Client: The target is a DUF5067 domain-containing protein from Carnobacterium: MGLLFFLSACAVKEERSQDKESEGIIIDTPYLLEEGSIITSGENVTIGAINYSLSKVSTIAGVNNTKLAIIYFKVTNKTKQEIIPNEFWFRYVKVTQNNEDPLPIGALPYENREDNNGQLIKQANQGLKKDTTVDVAVAYILDGTADLNVIFMNTEYKELAKNSYSVKE

The starting minibinder is: HLTDLQLVVLYLRLRGAEIRREIAREVPGVESFEIKVSDIALDDEEFDGTVYVYYRVRGRLYVFSEKVSAPIEDARRVGQ

Folding the sequences together gives this model.
């Protein structure tokens, strides 16, 4: 359990007798996002001790007549603790097409949450043990047929790498 | 007039705002917040999604995330 450091972590668990109606929002284990980066290639970037290796991009239908780009990648955790890949991806990666505005997150039809894409998307939000690698995916809503840009950024929003993929099929 | 996807995104962002308020109450010295949502799947009956709340304390960046599953009606009520 660990409230890690809960903030302060473990030391306070007995004093959390609070009373309110907060309905139990519990901040148990926040963890520090590390900074620093190493670029092996545009598709292979390490930020902190977490490596991202882009594999490919494909397209599928999403809800509400949207078209989705699915970005497939591997995440390797070289930190000292378990991480959740998406917590780092959404901080360090921006995805665009025709302009600089980020594409919105896509949604799968509910029935697809258990197929391969659904499982890869779910895996990006599951714990990843130290010294392990997982295959994952994230979905974005396409806005036309322009190339998809996957942009890695540092914590100051400066671009580290940019990769472009065709989404024409 | 908002689609179900737009309402789910709004629902999740409102949940993020609740989490942000709790972090602000429990963690002294927070300098900034950012809320993101992802992992959304939905149909006419229910939805899944995840909300991420990033916050900075004394220059260090932290994140808390929460998975949400609920009937689609919960998201639809946000648009009323």
């Amino acid at each position: 359990m660990g409230l890690l450091f809960f903030l302060s972590a473990c030391a306070v668990k007995e004093e959390r007798s609070q009373d309110k109606e907060s309905e139990g929002i519990i901040i148990d284990t926040p963890y520090l996002l590390e900074e620093g980066s190493i670029i092996t290639s545009g598709e292979n970037v390490t930020i902190g001790a977490i490596n991202y290796s882009l594999s490919k991009v494909s397209t599928i239908a999403g809800v509400n007549n949207t078209k989705l780009a699915i970005i497939y990648f591997k995440v390797t955790n070289k930190t000292k603790q378990e991480i959740i890949p998406n917590e780092f991806w959404f901080r360090y990666v921006k995805v665009t097409q025709n302009n600089e505005d980020p594409l919105p997150i896509g949604a799968l039809p509910y029935e697809n949450r258990e197929d391969n894409n659904g499982q890869l998307i779910k895996q990006a939000n599951q714990g990843l043990k130290k010294d392990t690698t997982v295959d994952v995916a994230v979905a974005y809503i396409l806005d036309g047929t322009a190339d998809l840009n996957v942009i890695f950024m540092n914590t100051e929003y400066k671009e580290l790498a940019k990769n472009s993929y065709s989404v024409k099929e | 007039h908002l689609t179900d996807l737009q309402l789910v995104v709004l629902y999740l962002r409102l949940r993020g705002a609740e989490i942000r308020r709790e972090i602000a109450r429990e963690v002294p010295g927070v300098e900034s917040f950012e809320i993101k949502v992802s992992d959304i799947a939905l149909d006419d009956e229910e939805f899944d999604g995840t909300v991420y709340v990033y916050y900075r304390v004394r220059g260090r960046l932290y994140v808390f995330s929460e998975k949400v599953s609920a009937p689609i009606e919960d998201a639809r009520r946000v648009g009323q």

Where do they meet?

Consultant: All structures and binding effects here are computed, not measured. The binder's loop at 39–43 runs along target A107, L108 and Y110, pairing backbone to backbone. Its sheet covers target N86, E87, F90, R91 and N125, all in helices, while its helix and third strand reach the target's I25–L33 stretch.

Client: What does E22→R do in the binder's helix?

Consultant: E22 rests against target I25. The mutant ranks about the same as the start. Arginine only grazes I25, so charge here seems to matter little.

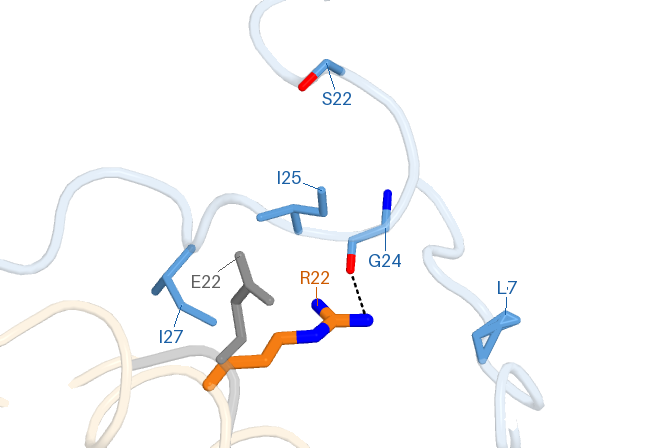
E22→R near target I25, with the old side chain gray, the new one orange and target residues blue. The close-ups each come from a single predicted structure, whose polar contacts are dashed; the text goes by what most predictions agree on, which may be fewer bonds.

Client: And E22→T, at that same contact with I25?

Consultant: Again the ranking holds, and the start remains the current lead. Threonine keeps the contact, apparently to no advantage.

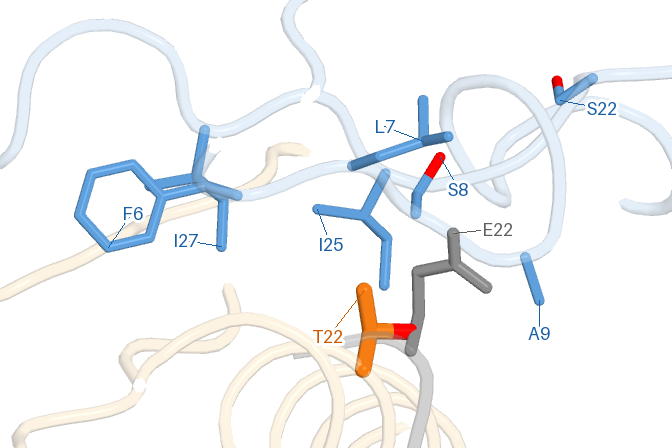
E22→T with target I25 and I27.

Client: What about F47→Y with S65→Y?

Consultant: In the second strand, F47 brushes target Y110; in the third, S65 hydrogen-bonds to target E87. This mutant ranks worse. Y47 remains marginal, Y65 has no stable contact, and the binder shifts, losing hydrogen bonds to target Y157 and N86. Tyrosine may be too bulky to replace serine beside E87, but neither substitution is tested alone.

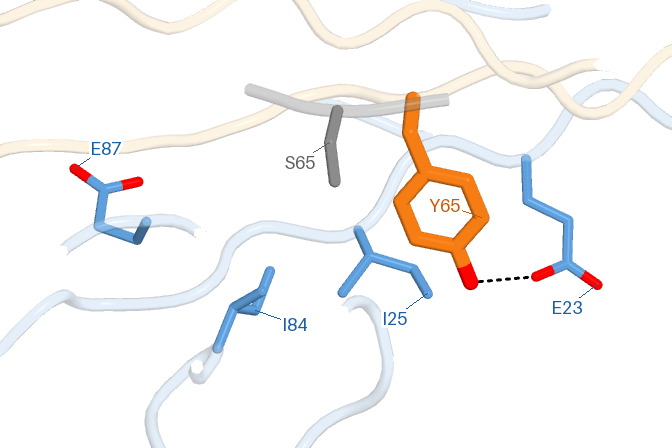
S65→Y near target I84 and E87.

Client: How do R60→K and F64→V fare in the third strand?

Consultant: R60 lies against target L32, and F64 against I26 and I27. The pair ranks level with the start. Lysine keeps L32, valine meets target P30 instead, and binder Y54 gains target F90, possibly an even trade.

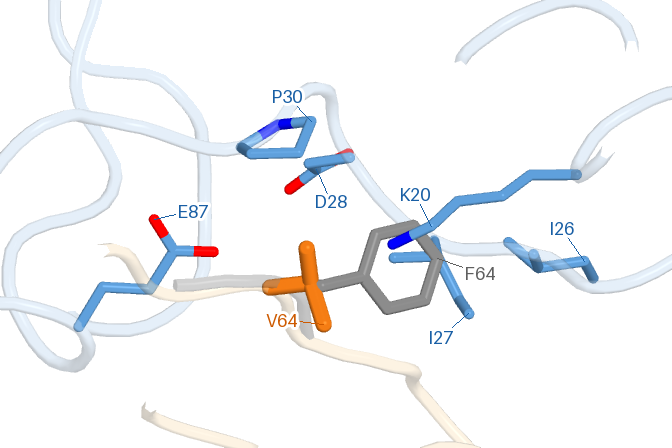
F64→V with target I26, I27 and P30.

Client: What happens with E46→R in the second strand?

Consultant: E46 leans on target Y110 and hydrogen-bonds to it. The mutant ranks better and becomes the current lead. Arginine stays against Y110 without the hydrogen bond, and binder A41 gains target L108. A flat, positive guanidinium group can suit an aromatic ring, which may explain the gain.

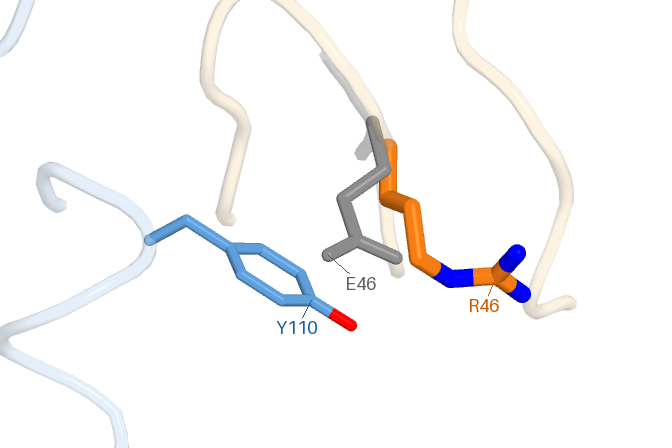
E46→R beside target Y110.

Client: And L42→Y in the loop?

Consultant: L42 touches target V63, and its backbone pairs with L108 and Y110. This ranks far worse, so leucine stays. Tyrosine keeps V63, reaches target A107 and hydrogen-bonds to N64, but the backbone bond to L108 disappears. Binder L5 also loses A107, and A41 loses L108. The larger ring probably disturbs the loop's fit, costing more than its new contacts provide.

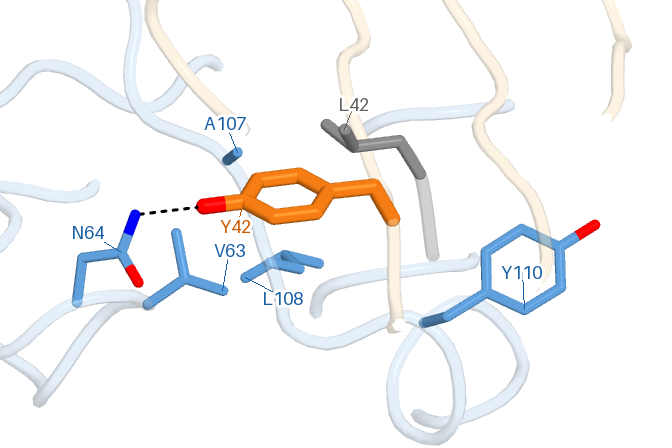
L42→Y among target V63, N64, A107, L108 and Y110.

Client: What about Y55→W in the second strand?

Consultant: Y55 sits against target P30. The ranking is essentially unchanged. The binder shifts and tryptophan finds no lasting partner, suggesting that the P30 contact is dispensable.

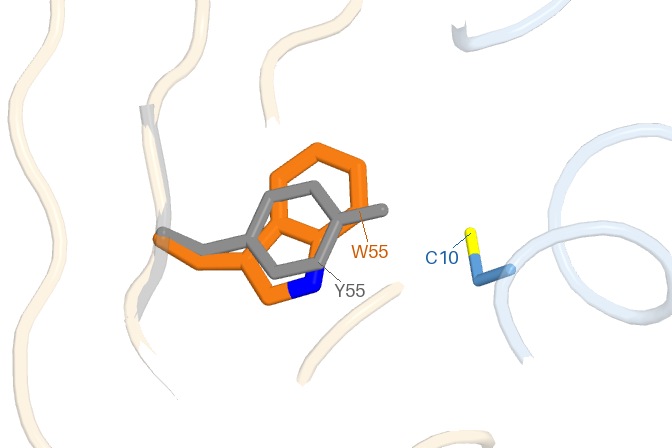
Y55→W near target C10, with the old binder overlaid on the new pose.

Client: How does A41→F do in the loop?

Consultant: A41 touches target L108 and Y110. Phenylalanine ranks better and joins R46 in the current lead. With the binder repositioned, it keeps both contacts and adds target N112, R113, G118, I121 and K122. The ring likely fills a hollow that alanine's methyl group leaves open, burying nonpolar surface.

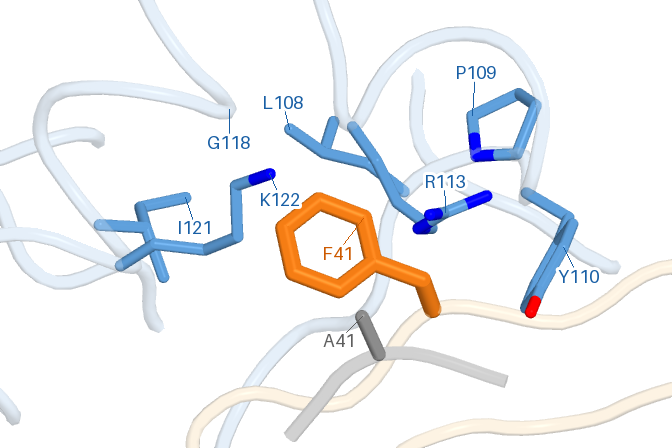
A41→F among target L108, Y110, R113, G118, I121 and K122.

Client: And I23→V with E26→L, in the helix?

Consultant: In the current lead, I23 has no persistent contact and E26 just grazes target F6. The mutant ranks about the same. The pose moves, but neither new side chain engages the target.

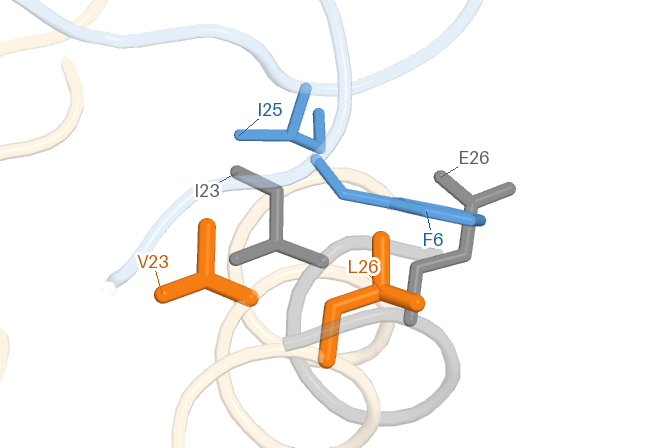
I23→V and E26→L with target F6 and I25.

Client: What of the loop substitutions D39→G and R58→K together?

Consultant: D39 hydrogen-bonds to target N86 and N125 and touches I121, while R58 has no regular partner. There is no real change in rank. The binder shifts, glycine only skims I121 and lysine stays free, so the aspartate's bonds may bring little net benefit.

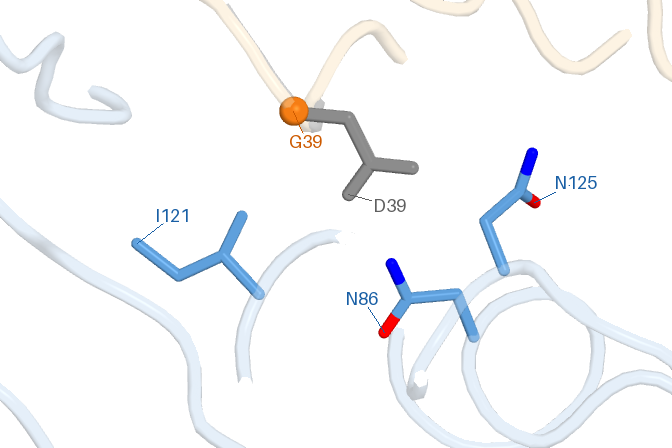
D39→G with target N86, I121 and N125.

Client: And R60→K on its own?

Consultant: R60 now forms a salt bridge with target D28. The mutant ranks alongside the current lead. In an altered pose, lysine loses the bridge and merely brushes target T29, so that charge pair appears to count for little.

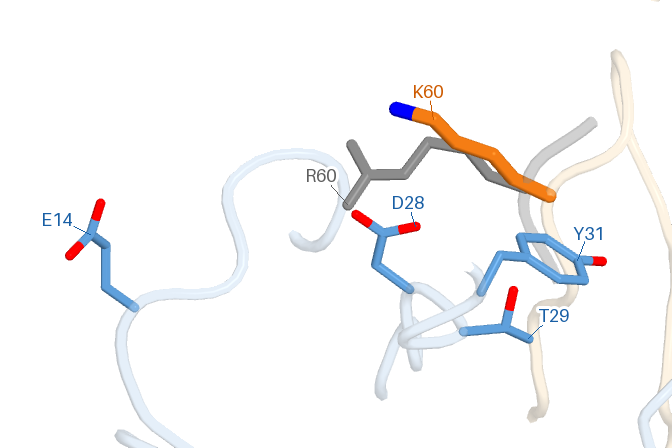
R60→K near target D28 and T29.

Client: What about I23→V alone?

Consultant: I23 still lacks a steady partner, and the ranking stays put. Valine has none either, although the binder moves and its R56 hydrogen-bonds to the backbone of target T155.

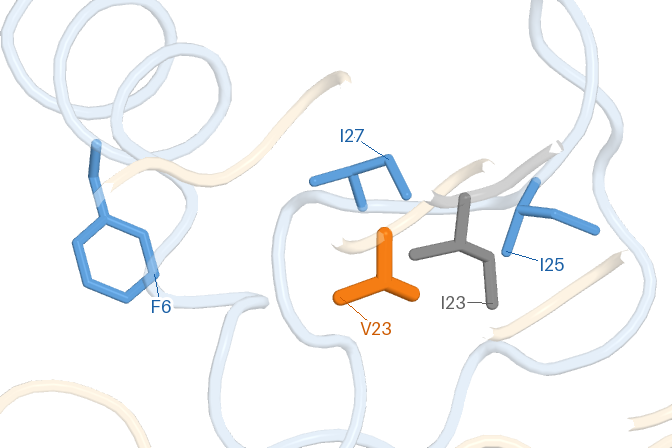
I23→V with target F6, I25 and I27.

Client: How does L61→S fare in the third strand?

Consultant: L61 rests on target R91. Serine ranks much the same. After a shift, it touches target L33 and pairs with its backbone, while binder Y54 gains target F90. These contacts may offset the lost one.

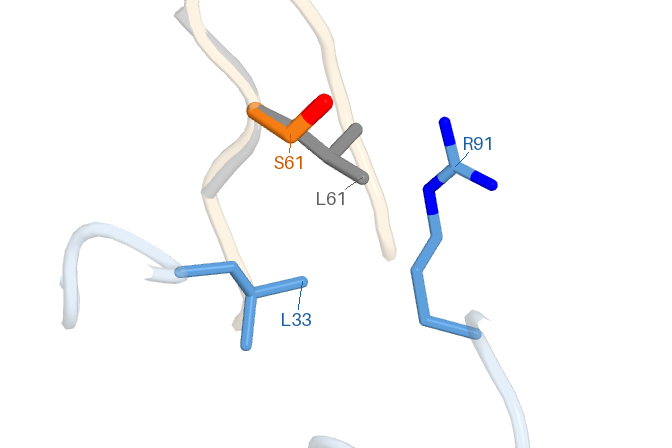
L61→S near target L33 and R91, with the old binder overlaid on the new pose.

Client: What happens with S38→G plus D39→G?

Consultant: S38, ending the first strand, touches target F90; D39 meets target N86, I121 and N125 as before. The pair ranks better, and both glycines enter the current lead. They make only glancing contacts, but the binder resettles: T3 meets target N64, R56 bonds to the backbone of target T155, and F41 loses target N112. Glycine's flexibility may let the loop sit more comfortably. D39→G is neutral alongside R58→K, and S38→G is never tested alone, so the credit belongs to the pair.

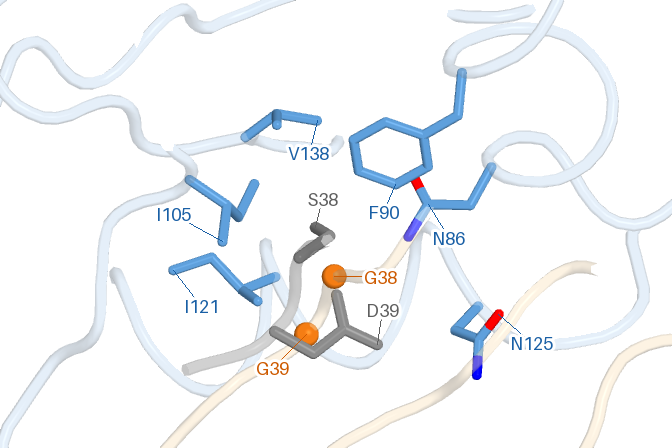
S38→G and D39→G with target N86, F90, I105, I121 and N125.

Client: And L42→I?

Consultant: L42 still touches target V63 and pairs with the L108 and Y110 backbone. The mutant ranks about level, so leucine remains. Isoleucine preserves all of this and adds target A107. Unlike tyrosine, an aliphatic side chain of leucine's size seems to fit without upsetting the pairing.

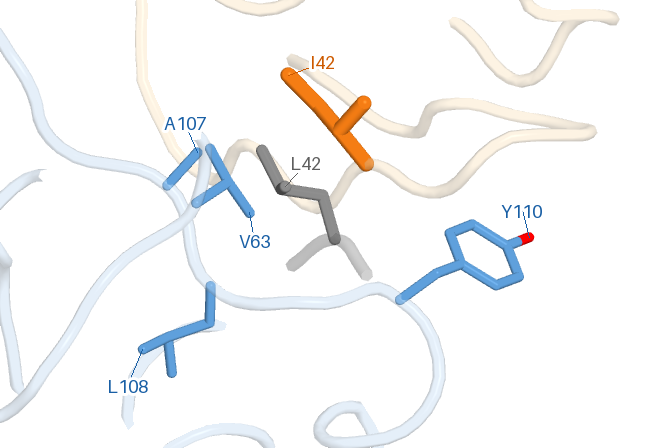
L42→I among target V63, A107, L108 and Y110.

Client: What does R21→D do in the helix?

Consultant: R21 makes no sustained contact, and reversing its charge leaves the rank about where it is. The pose shifts, but aspartate is equally unengaged.

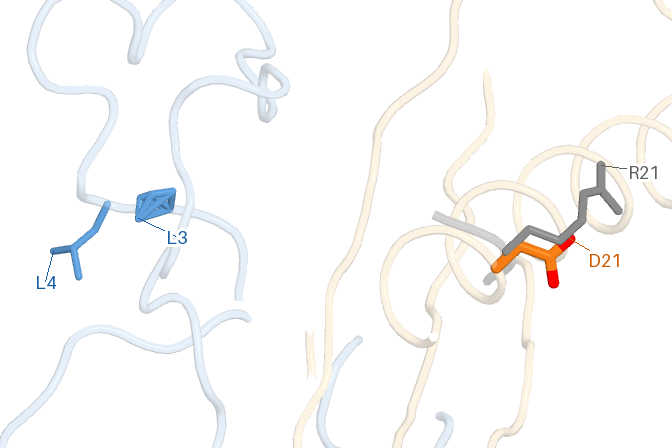
R21→D with target L3 and L4.

Client: And K67→T in the third strand?

Consultant: K67 lies against target N125. The mutant ranks neither better nor worse to any clear degree. Threonine hydrogen-bonds to N125 in a shifted pose, perhaps exchanging one modest contact for another.

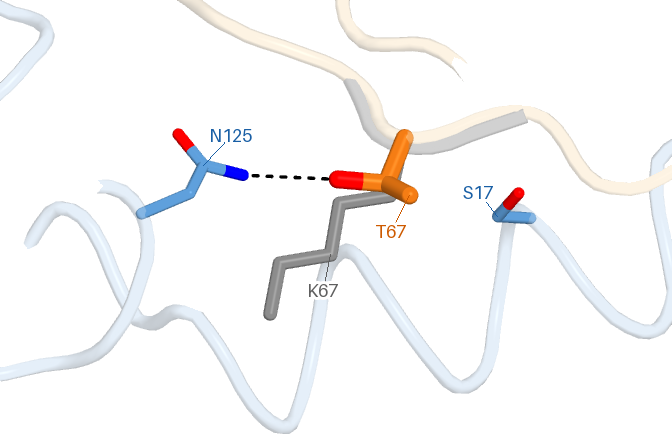
K67→T near target S17 and N125, with the old binder overlaid on the new pose.

Client: Which design ranks best overall?

Consultant: The one carrying S38→G, D39→G, A41→F and E46→R, which ranks far better than the start and has a confidently predicted interface: HLTDLQLVVLYLRLRGAEIRREIAREVPGVESFEIKVGGIFLDDERFDGTVYVYYRVRGRLYVFSEKVSAPIEDARRVGQ

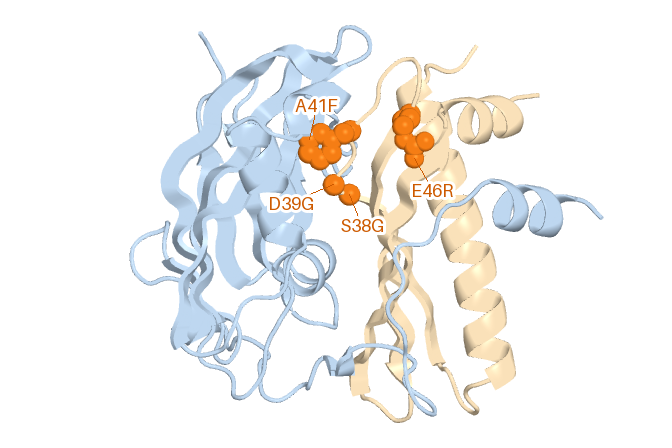
The final complex, with the target pale blue, the binder pale orange and side chains that differ from the start as orange spheres.

Client: So what does this target want from a binder?

Consultant: The predictions favor a loop whose backbone at 40 and 42 pairs with target L108 and Y110. Within it, they favor phenylalanine at 41, reaching toward target I121 and K122, and leucine or isoleucine at 42 against target V63. Glycines at 38 and 39 together are preferred leading into the loop, as is arginine over glutamate at 46, beside target Y110.

On the sheet, the best model retains polar contacts from T50 and Y52 to target N125, Y52 to N86, and Y54 and S65 to E87, though none is tested individually. The predictions argue against tyrosine at 42 and against paired tyrosines at 47 and 65. The substitutions tried in the helix and at 55, 58, 60, 61, 64 and 67 make little difference to predicted binding.